# Substitutions in a nanobody designed against an NHL repeat protein

The target is an NHL repeat containing protein from Burkholderiaceae.

Target sequence, possibly a single domain: MRWLRGSFWRLRPPLRVVGVTDGKNVVPPGSLLVINPQGGLVTELKDQRLLDGHWDLTVIDGGRFARVFVSDVLNGKVARIDLSIGANGVQMLPGSTIIASGYLHRTDPAALVVGPTGLAYDPTHDVLYVASTGDNAVFAIYGAASANHDGGVGRMIYHDNKHLHGPLVLALAPNGHLVTANGDAVNPDPNQPSEIVEFTVDGQFVAQLQVDPAPRSAFGLAFDLDSNRHLQFTAVDDAINTATVWTLRTNNR

Starting nanobody, numbered sequentially along the chain: QVQLVESGGGLVQAGGSLRLSCAASGFDISNAYGAWYRQAPGKEREWVAAINGDGGTTRYADSVKGRFTISRDNAKNTVYLQMNSLKPEDTAVYYCNVQDASSSRPAREYWGQGTQVTVSA

Backbone model:
């Protein structure tokens, strides 16, 4: 039974925060929901040390074992939750730990989201990329799947005040580039609201795309394959409650 | 040649104060990310404090918040850690870390050799 799919969780940033009054986001005390393929709740994982004020997750699915990276946005931390999956359900393993800390953050759950937010994992190189809204930068945690201690913020791989305006979500594209959406809470530029920014893991800016002229509109990003194995890119526009899906169609010539 | 040299460690009684210095040579720290880490005997290295390159925003680990202050003096090319109200559990080797994103992406990362802080009960 396989029910840990990080891309599904990342497409639902806490719209439970959507009961919030105008201009406020609330990150509730958190848990992880484990859902079966029929949409039924299997279990709810809670841990006050590891899952407090989280915003995003990404998953390494090993079948009977899984690792879940979680951005604890209110605490400036990133946790790894190690899971066993078996006949007795899903259990959090003792190896679960904080692997990064020291990201700039706000602890007030009623405040704007400022902290470690988007996560993207590269399984080939064992690198967890972390968007830090507060630091207006993207960091890399090398050896994230095997880490057994808190290594601080990791290596700062992208810092670009021209194009980054409070990065929120983060996705790793199939071409190896990173893509993030600006939340406009940090380093705002009224002439560049709600941009998606593409850059290389070597720190080179590639491109930007405006999602909506209203600030704070771009929240969700994902890459996936449809049933015909075409690459899809999804962006969520929170200002109008829509999701736009682009499908890459490659023509063999 | 780039170097980071920590100094200011030593033996101090609980409740006392120390100021650590991390002097940089071979590059300009004015816009660099600066941080302090510590490693107690038998434990892994842990993050203590950080100061951003742009704007100089600071933050602290929960265990030191309100007692420690990170700062930077650009004229002396030095990062500091002022440690007040020291406790025996603050005993560790303290390391300076700098990430210079102004000249390189990914940032160039530098570490000092460490300075011992010992807090007696």
């Amino acid at each position: 039974m396989r029910w840990l799919r990080g891309s599904f969780w990342r497409l639902r940033p806490p719209l439970r925060v959507v009961g919030v009054t105008d201009g406020k986001n609330v990150v509730p005390p958190g848990s992880l929901l484990v859902i079966n393929p029929q949409g039924g709740l299997v279990t709810e994982l809670k841990d006050q040390r590891l899952l407090d004020g989280h915003w995003d997750l990404t998953v390494i699915d090993g079948g009977r074992f899984a690792r879940v990276f979680v951005s604890d946005v209110l605490n400036g931390k990133v946790a790894r939750i190690d899971l066993s999956i078996g006949a007795n359900g899903v259990q959090m393993l003792p190896g679960s730990t904080i692997i990064a800390s020291g990201y700039l953050h706000r602890t007030d759950p009623a405040a704007l989201v400022v902290g470690p937010t988007g996560l993207a994992y590269d399984p080939t190189h064992d690198v967890l990329y972390v968007a830090s809204t507060g630091d207006n930068a993207v960091f890399a945690i090398y050896g994230a799947a095997s880490a057994n201690h808190d290594g601080g913020v990791g290596r700062m791989i992208y810092h670009d005040n021209k194009h980054l305006h409070g990065p929120l979500v983060l996705a790793l594209a199939p071409n190896g580039h990173l893509v993030t959406a600006n939340g406009d809470a940090v380093n705002p530029d009224p002439n560049q609201p709600s941009e998606i920014v593409e850059f290389t893991v070597d720190g080179q800016f590639v491109a930007q795309l405006q999602v909506d002229p209203a600030p704070r509109s771009a929240f969700g990003l994902a890459f996936d394959l449809d049933s015909n194995r075409h690459l899809q890119f999804t962006a969520v526009d929170d200002a109008i409650n829509t999701a736009t899906v682009w499908t890459l169609r490659t023509n063999n010539r | 040649q780039v170097q980071l040299v920590e100094s200011g460690g030593g033996l101090v009684q609980a409740g006392g104060s120390l100021r650590l210095s991390c002097a940089a040579s071979g590059f300009d720290i004015s816009n660099a990310y600066g941080a302090w880490y510590r490693q107690a005997p038998g434990k892994e290295r842990e993050w203590v404090a950080a100061i951003n390159g742009d704007g100089g925003t600071t933050r602290y680990a929960d265990s030191v918040k309100g007692r420690f202050t990170i700062s930077r003096d650009n004229a002396k090319n030095t990062v500091y850690l002022q440690m007040n109200s020291l406790k025996p559990e603050d005993t560790a080797v303290y390391y300076c870390n700098v990430q210079d994103a102004s000249s390189s992406r990914p940032a160039r990362e530098y570490w000092g050799q460490g300075t011992q802080v010992t807090v007696s009960a």

All structures and changes in binding described here are computational predictions, and none has been confirmed by measurement.

## Y33F and R59L

What happens when the nanobody's Tyr33 in CDR1 loses its hydroxyl and its Arg59 in CDR2 becomes leucine?

Result: The design is predicted to bind far more weakly than the start, which remains the parent sequence.

In the parent, Tyr33 rests against target Val153. Arg59 lies along target loop residues Gly102 and Leu104, hydrogen-bonds to the Gly102 backbone and forms a salt bridge with target Asp135. Leucine can make neither polar interaction, which may explain the loss, but the variant has no reliable pose and the substitutions are not separated here.

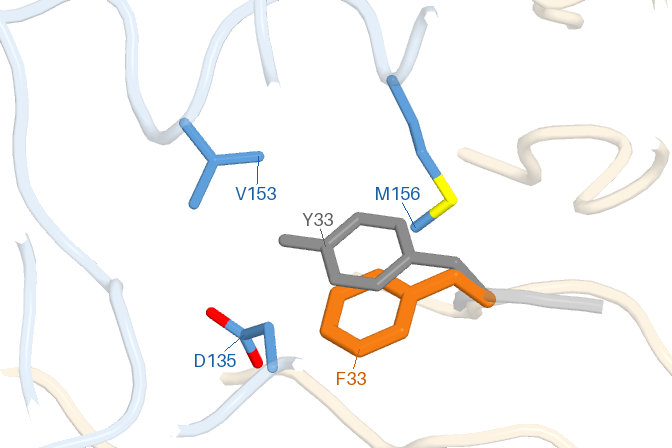
Y33F near target Asp135, Val153 and Met156, with the variant laid onto the earlier pose, the old side chain gray, the new one orange and target residues blue. Each close-up shows one of several predicted models, with close polar atoms joined by dashes; the text follows the consensus of the predictions, so the two can differ.

## P106Q

Can glutamine stand in for Pro106 in the binder's CDR3?

Result: This design scores far below the parent sequence and is set aside.

Pro106 sits against target Ile157 and Asp202, whereas the glutamine variant cannot be placed with confidence. Proline restricts the backbone, so it may help shape CDR3 in this particular sequence.

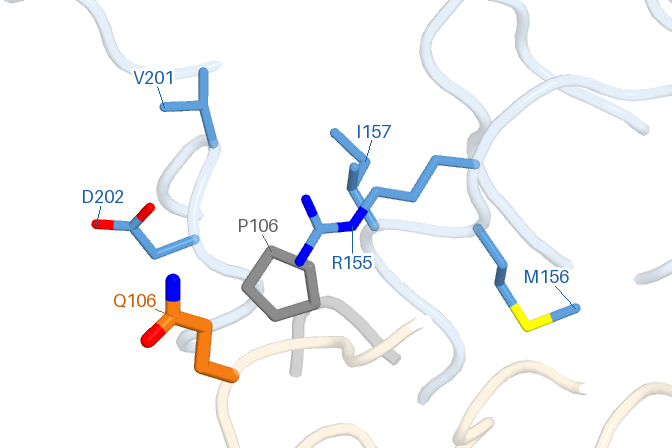
P106Q with nearby target residues, including Met156, Ile157 and Asp202.

## T57S

What does removing a methyl group from Thr57 in CDR2 do?

Result: T57S is computed to be favorable and becomes part of the parent sequence.

Both threonine and serine touch target Leu104, so the contacts do not explain the gain. The smaller side chain may simply fit more easily beside this target loop.

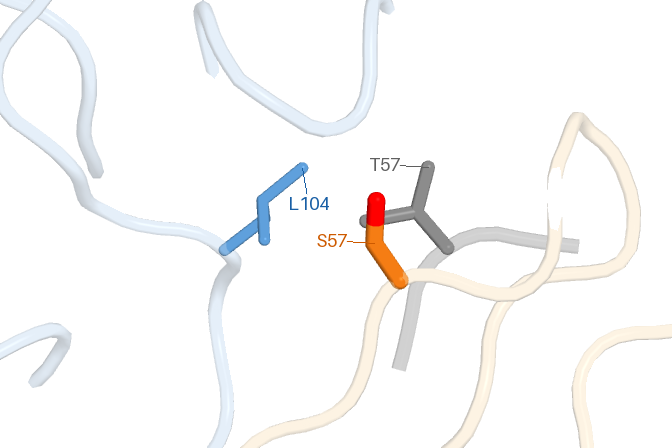
T57S beside target Leu104.

## R59Y

How does an aromatic ring fare in place of the binder's Arg59?

Result: The R59Y design is expected to be a much weaker binder, and the parent keeps arginine.

The nanobody adopts a different pose, with Tyr59 against target Phe139 and Val153. Arginine's links to target Gly102, Leu104 and Asp135 are gone, suggesting that they help set the binder's orientation and that new hydrophobic contacts do not compensate.

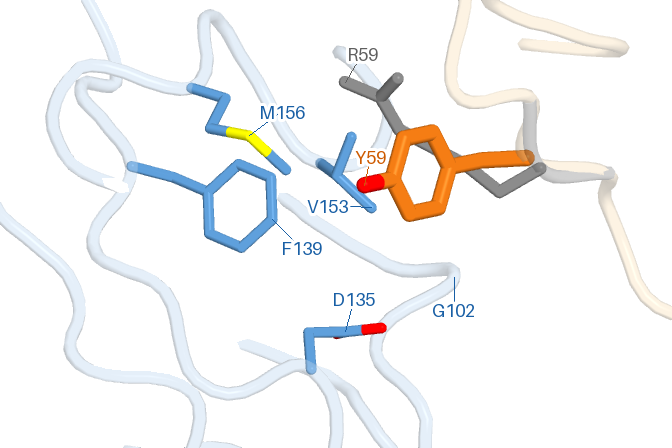
R59Y with the old binder laid onto the new pose, showing target Gly102, Asp135, Phe139 and Val153.

## Q99S

Does it matter if Gln99 in CDR3 is shortened to serine?

Result: Q99S is computed to be strongly unfavorable and is not kept.

Gln99 hydrogen-bonds to the backbone of target Gly154 and Met156, where a loop runs into a strand. Serine is also polar but is probably too short to span that distance. No dependable pose emerges to check this.

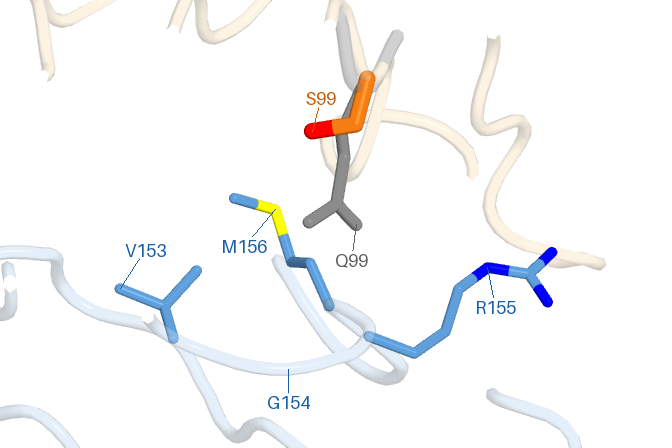
Q99S laid onto the earlier pose, beside target Val153, Gly154, Arg155 and Met156.

## P106Q with Ser57 present

How does P106Q behave now that the parent sequence carries Ser57?

Result: The design scores about level with the parent, which retains Pro106.

Gln106 makes no lasting contact, giving up proline's packing on target Ile157 and Asp202. Elsewhere, binder Tyr33 gains target Met156, and binder Asp54 gains hydrogen bonds to target His159 and Asn161. Meanwhile, binder Tyr37 loses a hydrogen bond to the target Gly151 backbone, and binder Trp47 and Arg59 lose packing on target Gly152 and Gly102, respectively.

These shifts may roughly cancel. The contrast with the earlier P106Q design shows that a predicted effect can depend on the surrounding sequence.

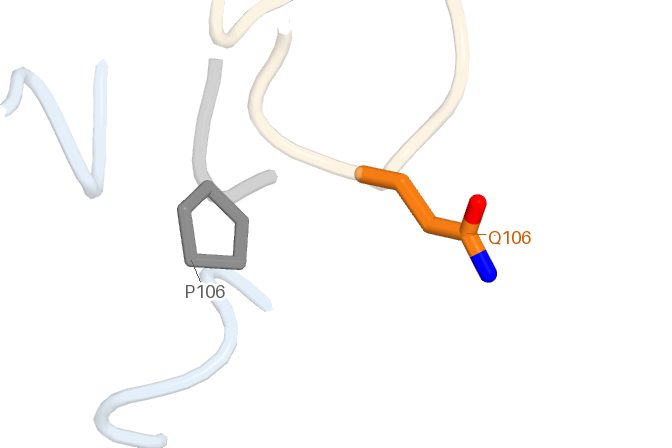
P106Q with the old binder laid onto the new pose and no target residue close enough to draw.

## R59L

What does leucine at binder position 59 do on its own?

Result: Binding is predicted to be far weaker, so Arg59 stays.

The variant has no trustworthy pose. Leucine offers a hydrocarbon surface, but no charge for target Asp135 and no side-chain donor for the target Gly102 backbone. R59L could therefore account for the earlier loss when it was paired with Y33F.

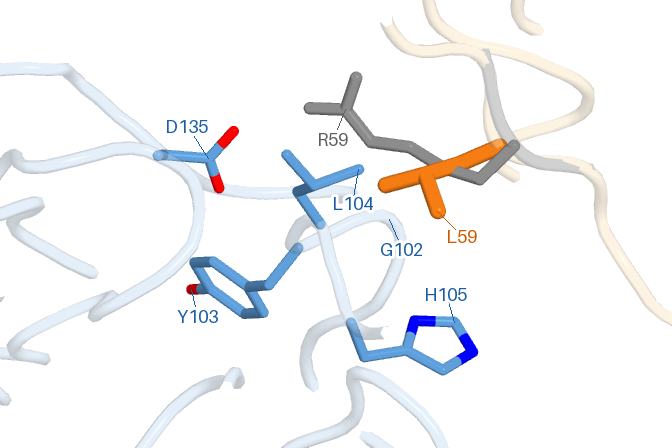
R59L laid onto the earlier pose, near target Gly102, Leu104 and Asp135.

## Y33F and S103P

What if Y33F is paired with proline in place of Ser103 in CDR3?

Result: The pair is predicted to bind more tightly, and both substitutions join Ser57 in the parent sequence.

Phe33 keeps the contact with target Val153 and adds Met156, a nonpolar patch suited to a phenyl ring. Pro103 rests on target Asp160, whereas serine had no stable partner. Binder Asp54 gains hydrogen bonds to target His159 and Asn161, and binder Gln99 now also packs against Met156.

The binder gives up the hydrogen bond from Tyr37 to target Gly151, along with the packing of Trp47 on target Gly152 and of Arg105 on target Tyr158. Closer packing around Met156 may outweigh these losses, but neither substitution can be credited alone.

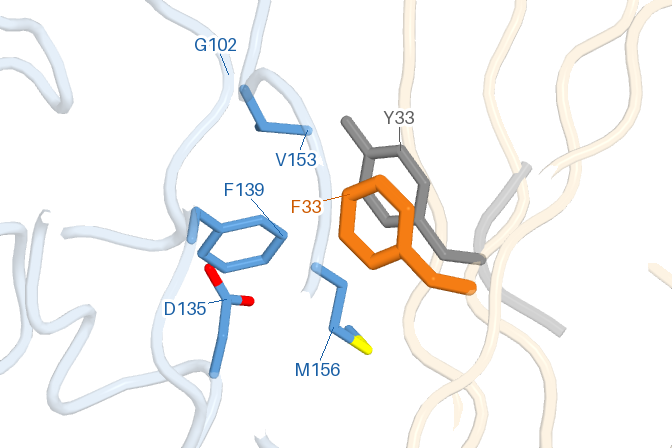
Y33F among target Phe139, Val153 and Met156.

## F33Y and E109Y

What follows from restoring Tyr33 while replacing Glu109 in CDR3 with tyrosine?

Result: This combination scores far below the parent sequence and is dropped.

Binder position 33 still touches target Val153 and Met156, and position 109 still touches target Arg155. However, binder Asp54 loses its hydrogen bonds to target His159 and Asn161. Removing a negative charge beside Arg155 may be costly, as may returning a hydroxyl to a nonpolar patch, and this design cannot distinguish the two.

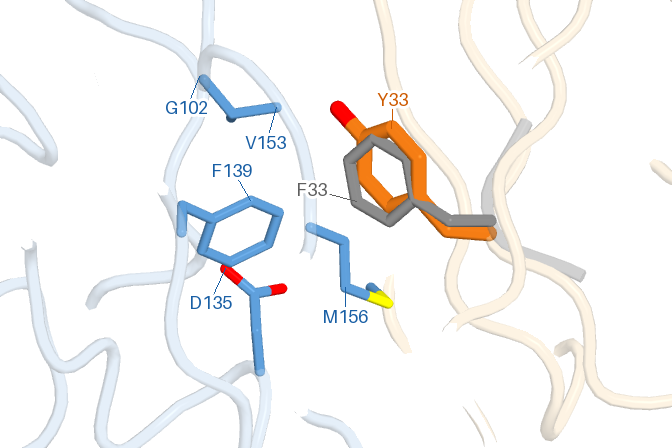
F33Y among target Phe139, Val153 and Met156.

## R59H

Can histidine take the place of the binder's Arg59?

Result: A much weaker binder is expected, and the parent sequence is unchanged.

No convincing pose is found. Histidine is shorter than arginine and mostly uncharged at neutral pH, so it probably cannot link the target's Gly102 backbone to Asp135 in the nearby helix.

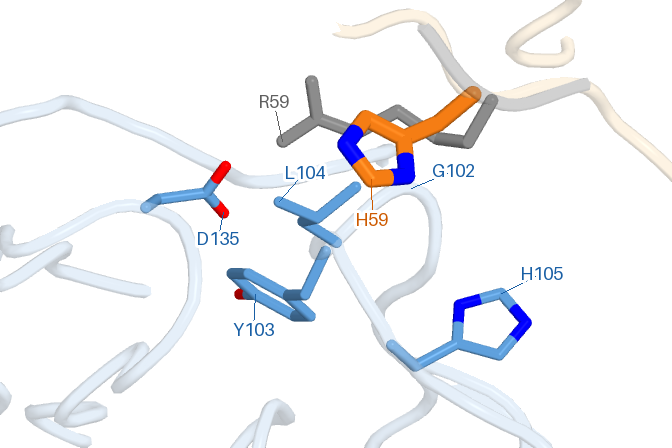
R59H laid onto the earlier pose, near target Gly102, Leu104 and Asp135.

## P103G

What happens when rigid Pro103 in CDR3 becomes flexible glycine?

Result: P103G is computed to be roughly neutral, and the parent keeps proline.

Packing on target Asp160 gives way to a hydrogen bond between the backbones of Gly103 and target Phe205. Binder Trp47, Pro106 and Ala107 also gain contacts with target Gly152, Gln204 and Ile157, respectively. Proline's rigidity thus appears dispensable here, perhaps because glycine allows other contacts to form.

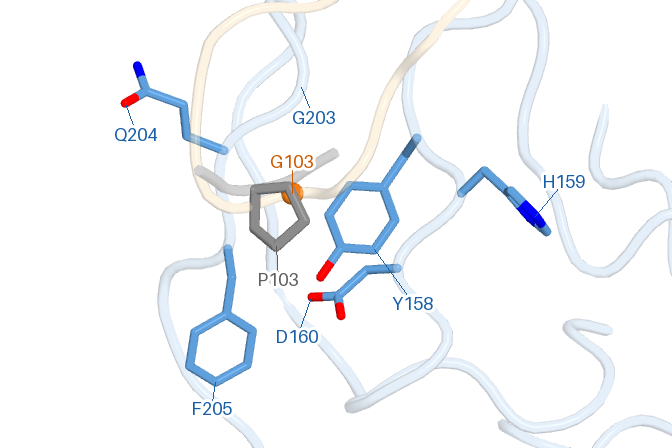
P103G near target Asp160, Gln204 and Phe205.

## N52K and S57I

How does CDR2 respond to lysine in place of Asn52 and isoleucine in place of Ser57?

Result: Together they are computed to be strongly unfavorable, and neither is carried forward.

In the parent, Asn52 hydrogen-bonds to target Asp135 and Ser57 touches target Leu104. The variant cannot be placed reliably. Lysine might crowd the space around Asp135 despite its complementary charge, while bulky, branched isoleucine runs against the earlier preference for serine over threonine. Either could be responsible.

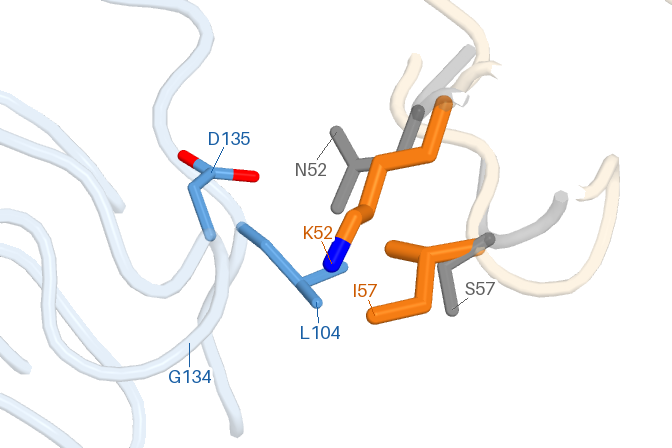
N52K and S57I laid onto the earlier pose, beside target Leu104, Gly134 and Asp135.

## P103L and E109D

What comes of leucine at position 103 and a shorter acid at position 109, both in CDR3?

Result: The design is predicted to bind more weakly, so the parent sequence stands.

Leu103 only grazes target Asp160 and Gln204, whereas proline rests against Asp160. Asp109 keeps the negative charge but scarcely reaches target Arg155. Looser contact at either site could explain the decline.

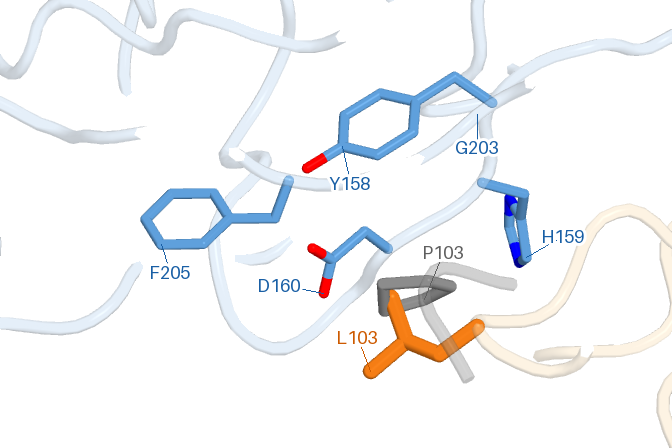
P103L near target Tyr158, His159 and Asp160.

## D54R and A101N

What if Asp54 in CDR2 reverses its charge while Ala101 in CDR3 grows into asparagine?

Result: This design scores far below the parent sequence and is not adopted.

Arg54 finds no steady partner, forfeiting aspartate's hydrogen bonds to target His159 and Asn161. Ala101 nestles against target strand residues Met156, Ile157 and Tyr158, whereas Asn101 touches Met156 and His159. Binder Gln99 and Glu109 also lose their packing on target Met156 and Arg155, respectively. The fit along this strand seems disturbed, though each substitution's share is unknown.

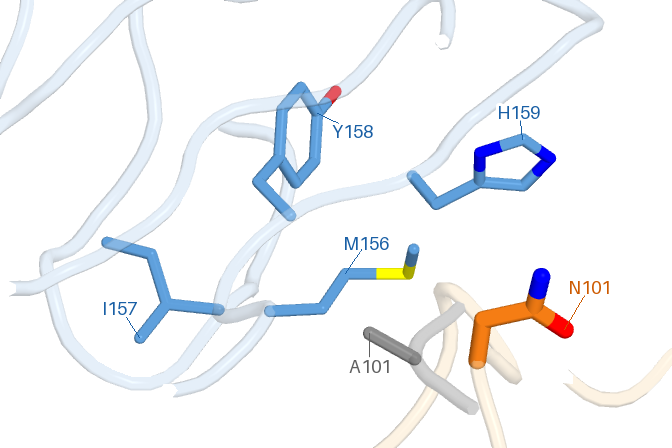
A101N beside target Met156, Ile157, Tyr158 and His159.

## The final design and what the predictions favor

The best design carries Y33F, T57S and S103P. It is predicted to bind far more tightly than the start, and its interface is modelled with confidence.

Final sequence: QVQLVESGGGLVQAGGSLRLSCAASGFDISNAFGAWYRQAPGKEREWVAAINGDGGSTRYADSVKGRFTISRDNAKNTVYLQMNSLKPEDTAVYYCNVQDASPSRPAREYWGQGTQVTVSA

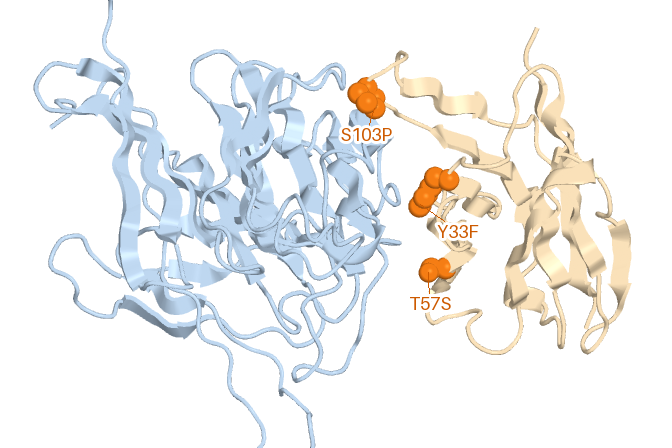
The whole final complex, with the target pale blue, the binder pale orange and side chains that differ from the start as orange spheres.

Around target Gly102, Leu104 and Asp135, the predictions most clearly favor arginine at binder position 59, with its reach, positive charge and hydrogen-bond donors. Beside it, they prefer a small serine to threonine at 57, while Asn52 supplies a hydrogen bond to Asp135.

Along target Val153 to Asn161, they favor a long, polar Gln99 that reaches the backbone. The best design also has a nonpolar ring at 33, a hydrogen-bonding aspartate at 54, a small alanine at 101 and a glutamate at 109, although the evidence for these comes from paired substitutions. Proline and glycine serve about equally at 103. Framework residues Tyr37, Glu44 and Trp47 add packing, but their alternatives are untested.

The predictions argue against leucine, tyrosine or histidine at 59 and against shortening Gln99 to serine. Replacing Pro106 is a risk that depends on the rest of the sequence. More tentatively, they discourage larger side chains at 52, 57 and 101, a positive charge at 54, and shortening or neutralizing Glu109.